# Changes to a minibinder against a Xanthomonadales Trm112 family protein

The target was a Trm112 family protein from Xanthomonadales.

Target sequence: MLNPQLLDILCCPTSKVPLRLLRADELAAVNHALAQQAGDGSTPPAWEAGLVTRDRRTLYRIDAGIPVLLVDAALAVADIARFPEA

Starting binder sequence: QEIAEEAFERFSREMREEFRNFIREMREEGSDVTEEDLEKMELLVEFMLKLARRGKLGQVEDMLNSIKYPEDPKFRKMFRRLVDRLEEFIRQQ

Backbone model:
């Protein structure tokens, strides 16, 4: 489980916008989109948890309790079909 | 696990010692290190240890850019020392 106080000291590495945990419905939408990006090859691993910038533009996964705040690992909310409304 | 356990345990011990020394130095200088400051610094140390487990030096810049506290002088000093140790550890792997 991610210590929520850790989010008080972390931000988006490019925009510096604060982060929050994905809700369950938001995480499901991300995982659905990831599953559909696989062609006839292997499916990317489902995210166990994730973060979104508070401006709701950028997504980062949490891997084994560690926020993966890497620019090249980020997903755009705009690319996630049916990402839930705020 | 790709990181030798003995090397990580030694690194962990050294990071915690450096954190304790930093807090001692700040208090000797008369800085007011509050309980809230300690909690945040401990979270930063824990985060840095998790980065060390991953062993990816090329990812360090993005991760460091994700930390809000570089502008607080207390956290900036500690942060710089911890970053130097992390980079050295990763280069040795």
């Amino acid at each position: 489980m991610l210590n929520p106080q850790l989010l008080d000291i972390l931000c988006c590495p490019t925009s510096k916008v604060p982060l929050r945990l994905l809700r369950a419905d938001e995480l499901a939408a991300v995982n659905h989109a990831l599953a559909q990006q696989a062609g006839d090859g292997s499916t990317p691993p489902a995210w166990e948890a994730g973060l979104v910038t508070r401006d709701r533009r950028t997504l980062y996964r949490i891997d084994a309790g560690i926020p993966v705040l890497l620019v090249d690992a980020a997903l755009a909310v705009a690319d996630i079909a049916r990402f839930p409304e705020a | 696990q790709e990181i030798a356990e003995e090397a990580f345990e030694r690194f962990s011990r050294e990071m915690r010692e450096e954190f304790r020394n930093f807090i001692r130095e700040m208090r000797e200088e008369g800085s007011d290190v509050t309980e809230e400051d300690l909690e945040k610094m401990e979270l930063l140390v824990e985060f840095m240890l998790k980065l060390a487990r991953r062993g990816k030096l090329g990812q360090v810049e993005d991760m460091l850019n994700s930390i809000k506290y570089p502008e607080d002088p207390k956290f900036r000093k500690m942060f710089r020392r911890l970053v130097d140790r992390l980079e050295e550890f990763i280069r040795q792997q």

All structures and binding effects here were computed, and only experiments could confirm them.

## K40->R and L44->E

The starting binder served as the first reference. Its K40 and L44, in helix 2, both rested against target I9. Changing them gave a large predicted loss. The mutant could not be placed reliably on the target, perhaps because glutamate put a charge against a hydrophobic surface.

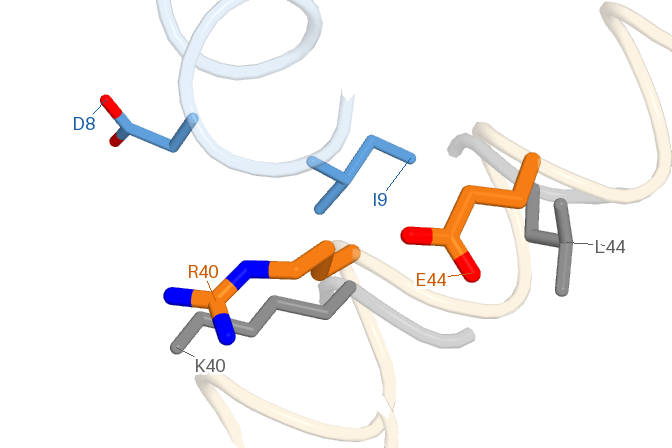
K40->R and L44->E, overlaid on the earlier pose near target D8 and I9, with old side chains gray, new ones orange and target residues blue. Dashes in these pictures mark polar contacts in a single prediction; the text goes by what most predictions agree on, which may be fewer bonds.

## N65->V and S66->V

In binder helix 3, N65 and S66 both touched target P13 and made backbone hydrogen bonds to target K16 and C11, respectively. S66 also met target L69. Predicted binding was weaker, and no dependable pose emerged. The beta-branched valines may have disfavored the backbone shape those bonds required.

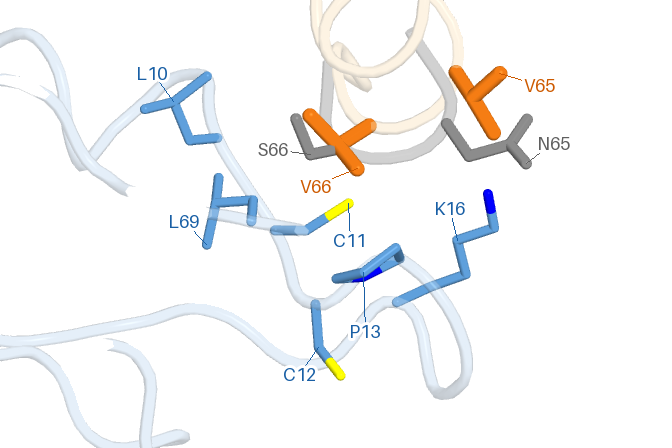
N65->V and S66->V near target C11, P13, K16 and L69.

## L43->W and Q59->M

Binder L43 in helix 2 lay against target N3 and Q5, while binder Q59 in helix 3 grazed target L70. The pair was predicted to be deleterious. M59 reached target I66 and V68, but W43 only skimmed the leucine's partners, suggesting that the bulky ring fitted poorly.

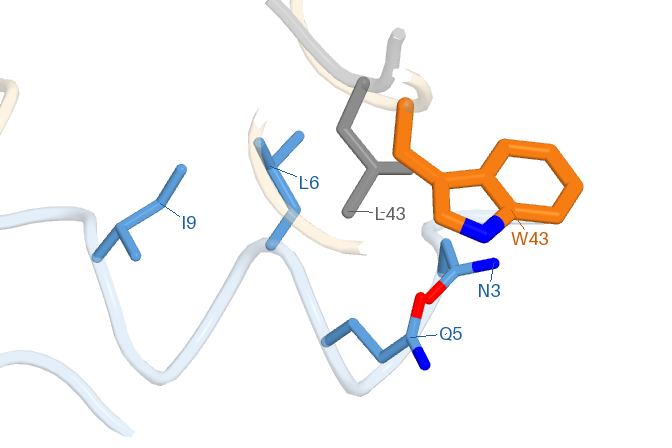
L43->W near target N3, Q5, L6 and I9.

## D62->G and M63->I

In binder helix 3, D62 touched target L70 and V71, hydrogen bonding to the latter's backbone, while M63 had no stable target contact. The mutant showed a predicted gain and became the reference. G62 kept only faint contacts, and I63 settled against target P67. That hydrophobic contact or the removal of the aspartate could have helped, but neither change was tested alone.

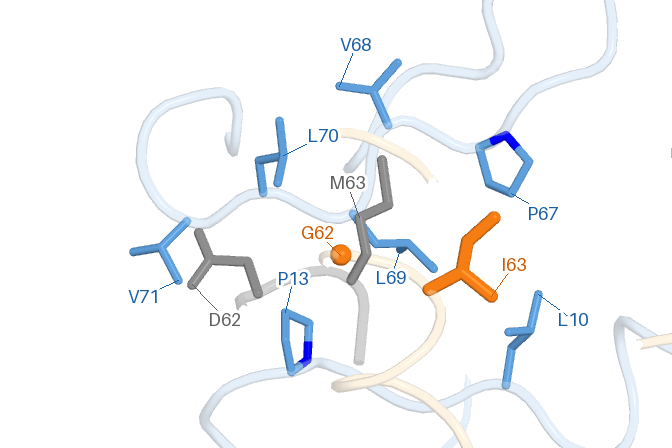
D62->G and M63->I near target P67, L69, L70 and V71.

## L51->A and G58->R

Binder L51 in helix 2 touched target I66, and binder G58 in helix 3 hardly reached target L70. Predicted binding was stronger, so both changes were carried forward. A51 still met target I66, while R58 lay along target L70 and formed a salt bridge with target D72. Arginine probably suited this spot because it combines a long aliphatic stem with a positive tip.

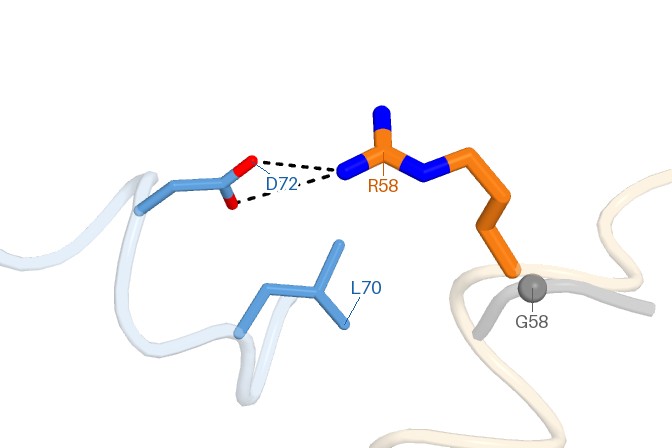
G58->R near target L70 and D72.

## L44->W and R58->S

In the new reference, binder L44 touched target L6 and I9, and binder R58 engaged target L70 and D72. Replacing them brought a predicted loss. W44 added contact with target L10 and a hydrogen bond to the target L6 backbone, but S58 lost the salt bridge and most of its packing, which may have outweighed those additions.

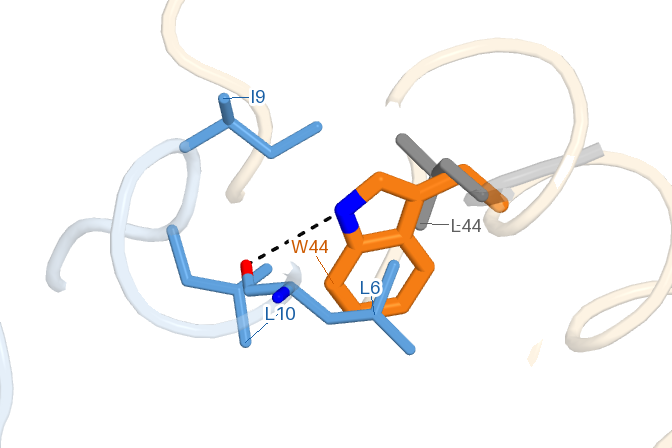
L44->W near target L6, I9 and L10.

## R58->E and G62->S

Binder R58 paired with target D72, and binder G62 brushed target L69 and L70. These changes were predicted to be strongly deleterious. E58 still touched target L70, and S62 hydrogen bonded to the target L69 backbone. A likely cost was replacing the salt bridge with a negative charge near an acidic target residue.

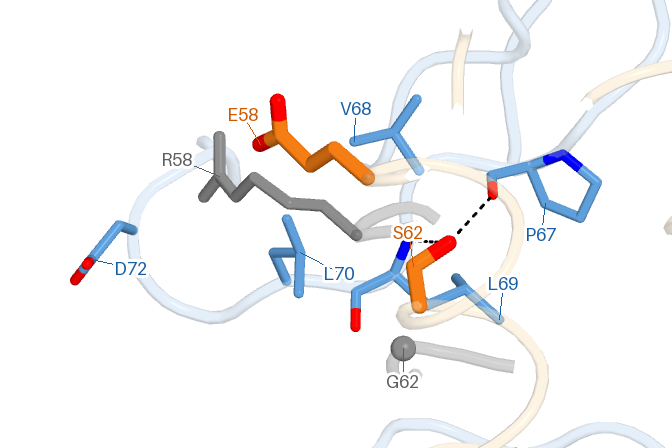
R58->E and G62->S near target L69, L70 and D72.

## F47->Y and I67->L

Binder F47 in helix 2 lay among target L2, L6, G65, I66 and P67, and binder loop residue I67 grazed target I9, L10 and C11. The pair was predicted to be neutral and was not kept. Y47 hydrogen bonded to the target N3 backbone but left target G65, I66 and P67, while L67 stayed at the edge of the interface. Binder R54 also lost its hydrogen bond to target A64, so the new and lost contacts may have cancelled out.

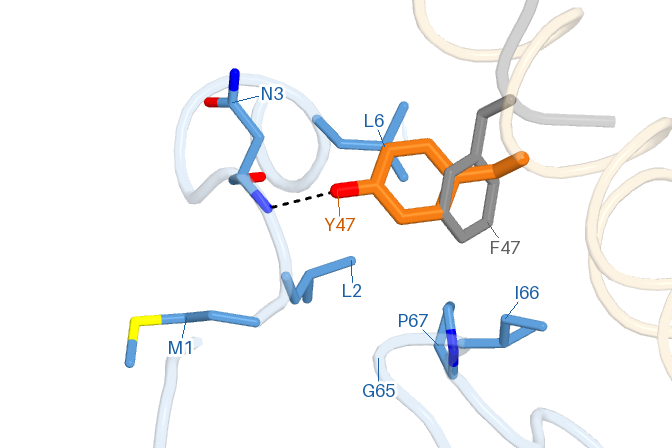
F47->Y near target L2, N3, L6, I66 and P67.

## R54->Q and G62->A

Binder R54 in helix 2 hydrogen bonded to the target A64 backbone and leaned on target I66, while binder G62 sat lightly against target L69 and L70. The mutant had weaker predicted binding. Q54 kept the bond but lost the packing, A62 touched target L70, and binder S66 lost a hydrogen bond to target C11. Even a methyl group at position 62 may have shifted helix 3.

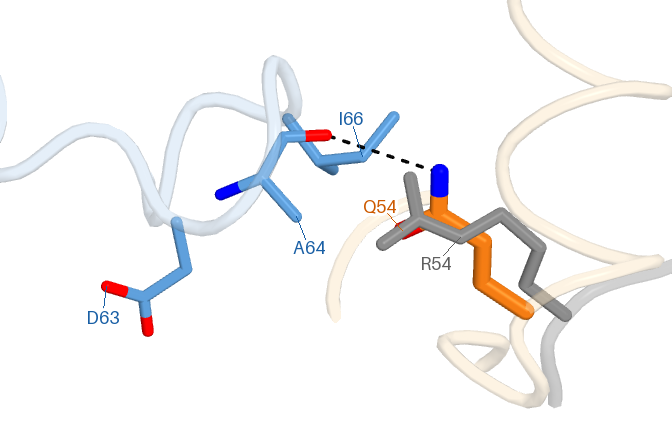
R54->Q near target D63, A64 and I66.

## M41->L and K74->P

Binder M41 in helix 2 grazed target I9, and binder K74 in helix 4 had no lasting target contact. A predicted loss followed. Neither new residue engaged the target, so direct contacts explained little. Proline may have disturbed helix 4 and the preceding loop, where binder K68 lost its hydrogen bond to target D8.

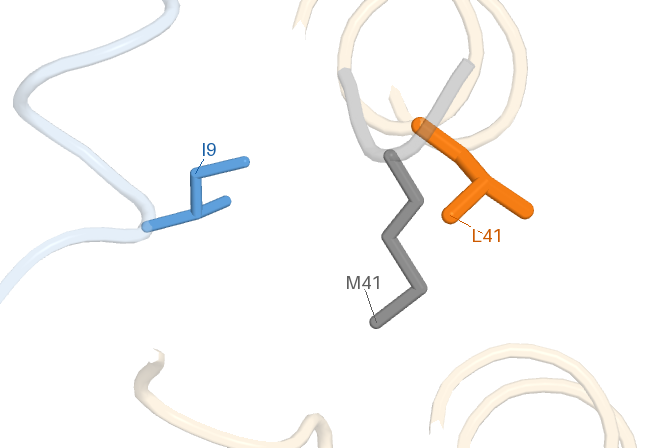
M41->L near target I9.

## K40->E and R54->V

Binder K40 touched target Q5 and I9 and formed a salt bridge with target D8, while binder R54 met target A64 and I66. Predicted binding was much weaker. E40 placed a negative charge beside target D8, and V54 lost the backbone hydrogen bond. Repulsion and lost contact probably both contributed.

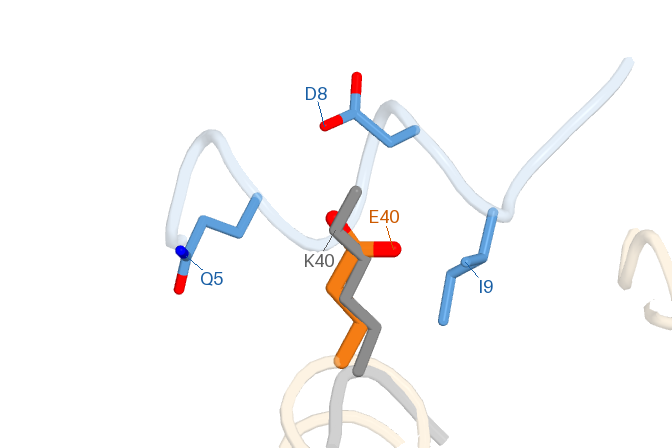
K40->E near target Q5, D8 and I9.

## A51->M and S66->N

Binder A51 touched target I66. Binder S66 met target L69 and hydrogen bonded to the target C11 backbone through both its backbone and its hydroxyl. The predicted loss was large. M51 retained its partner, but N66 lost the side-chain bond, and binder K68 loosened its hold on target D8 and I9. The larger residues may have crowded a close fit.

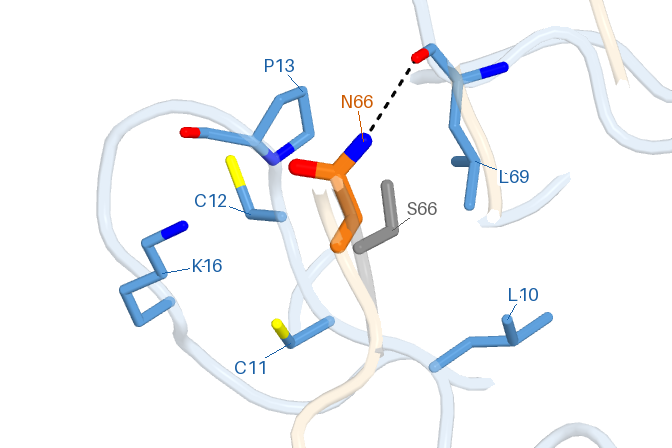
S66->N near target C11, P13 and L69.

## A51->F and S66->W

Aromatic rings replaced the same small binder residues, A51 beside target I66 and S66 beside target C11 and L69. This was predicted to be deleterious. F51 kept its contact and W66 spread over target L10, P13 and L69, but the hydroxyl bond disappeared and binder helix 2 lost contacts with target L2 and L6. Extra bulk apparently displaced packing elsewhere.

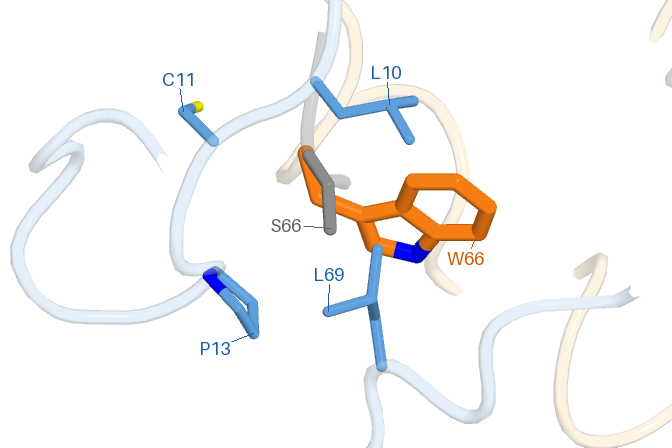
S66->W near target L10, C11, P13 and L69.

## L43->V and F47->Y

Binder L43 touched target Q5, and binder F47 lay among target L2, L6, G65, I66 and P67. The mutant gave a large predicted gain and became the reference. V43 met target L6, while Y47 packed against target L2, L6 and P67 and hydrogen bonded to the target N3 backbone. Y47 had made the same bond in the neutral mutant with I67->L, so that bond alone did not guarantee a gain. The smaller valine may have let the ring settle better, or I67->L may have masked a benefit earlier.

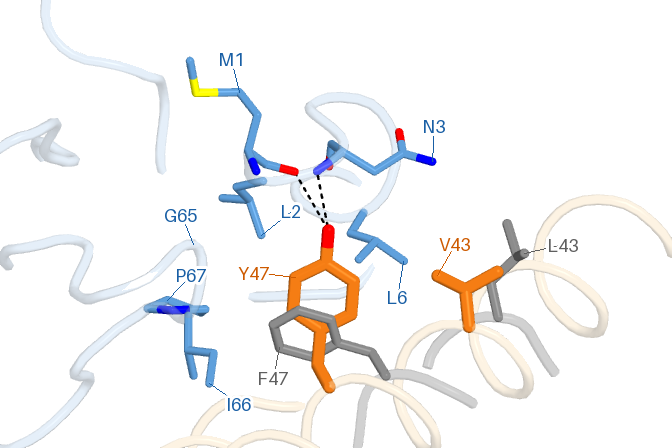
L43->V and F47->Y near target L2, N3, L6 and P67.

## I67->L and Y69->R

In the binder loop, I67 brushed target I9 and L10, and Y69 had no stable target contact. Predicted binding was far weaker. L67 remained a marginal contact and R69 made none, leaving the result largely unexplained. Tyrosine may have supported the loop's shape.

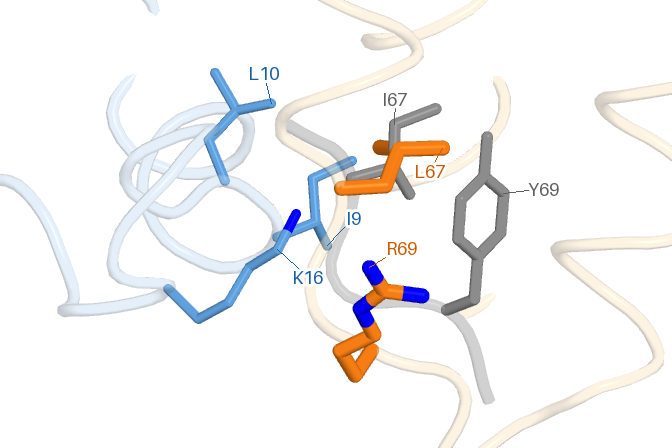
I67->L and Y69->R near target I9, L10 and K16.

## K50->W and S66->M

Binder K50 in helix 2 rested on target I66, and binder S66 met target C11 and L69. The changes caused a large predicted loss. No reliable pose was found, though the result matched the other mutants that enlarged position 66.

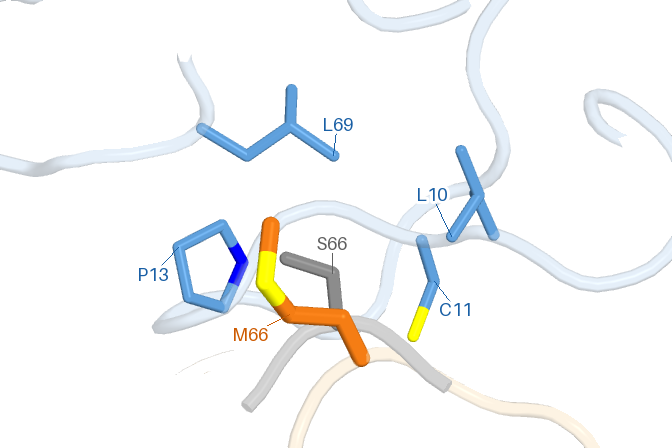
S66->M near target L10, C11, P13 and L69.

## F22->A and N65->L

Binder F22 in helix 1 had no steady contact with the target, while binder N65 made a backbone hydrogen bond to target K16. The pair was predicted to be highly deleterious. L65 kept that bond, so the interface offered no clear cause. Removing the phenylalanine ring may have weakened the binder's fold.

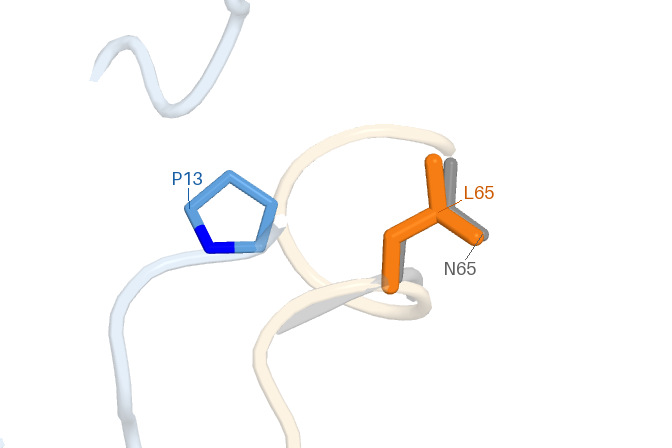
N65->L near target P13.

## M41->A and K50->R

Binder M41 skimmed target I9, and binder K50 touched target I66. Much weaker binding was predicted. R50 kept its contact and A41 had none, while binder K40 and L44 lost contact with target Q5 and L10, respectively. Methionine may have helped position helix 2.

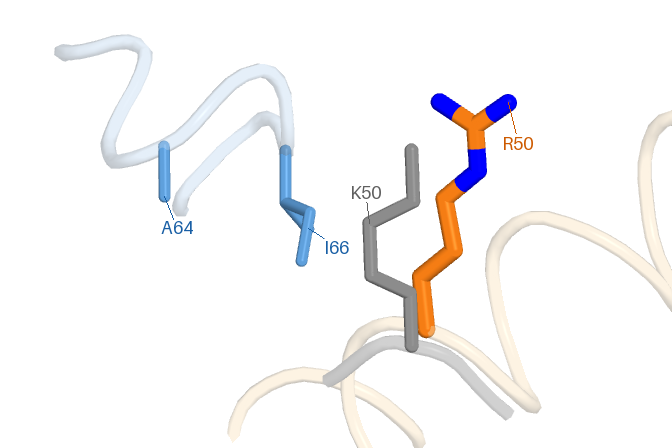
K50->R near target A64 and I66.

## K50->R and I67->L

Binder K50 lay against target I66, and binder I67 lightly met target I9 and L10. The result was a predicted loss. L67 packed against target I9, but R50 hardly reached target I66, and binder L44 again left target L10. The cause could not be assigned to either change.

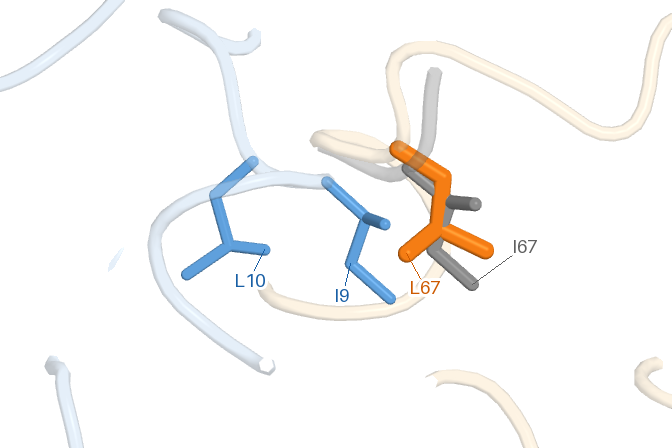
I67->L near target I9 and L10.

## D62->G, M63->I, L51->A, G58->R, L43->V and F47->Y together

The best design carried these six changes, with much stronger predicted binding than the start and a confidently modelled interface.

Final binder sequence: QEIAEEAFERFSREMREEFRNFIREMREEGSDVTEEDLEKMEVLVEYMLKAARRGKLRQVEGILNSIKYPEDPKFRKMFRRLVDRLEEFIRQQ

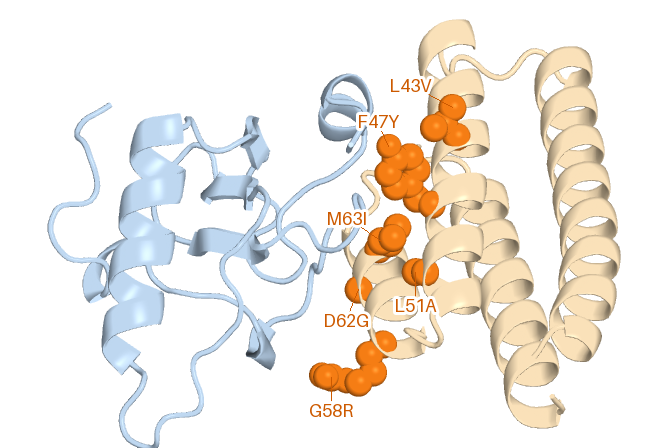
The final complex, with the target pale blue, the binder pale orange and changed side chains as orange spheres.

The predictions favored positive residues at binder positions 40 and 58, opposite target D8 and D72. Hydrophobic packing came from binder V43, L44 and Y47 against target L2, L6, L10 and P67, with the tyrosine also bonding to target N3, and from binder K50 and A51 against target I66. Binder N65, S66 and K68 supplied backbone hydrogen bonds to target K16, C11 and I9.

Small residues were favored at binder positions 51, 62 and 66. Since changes came in pairs, individual preferences remained inferences, but the predictions argued against acidic residues at 40, 44 and 58, tryptophan at 43, proline in helix 4, and replacing possible supporting residues such as F22, M41 and Y69.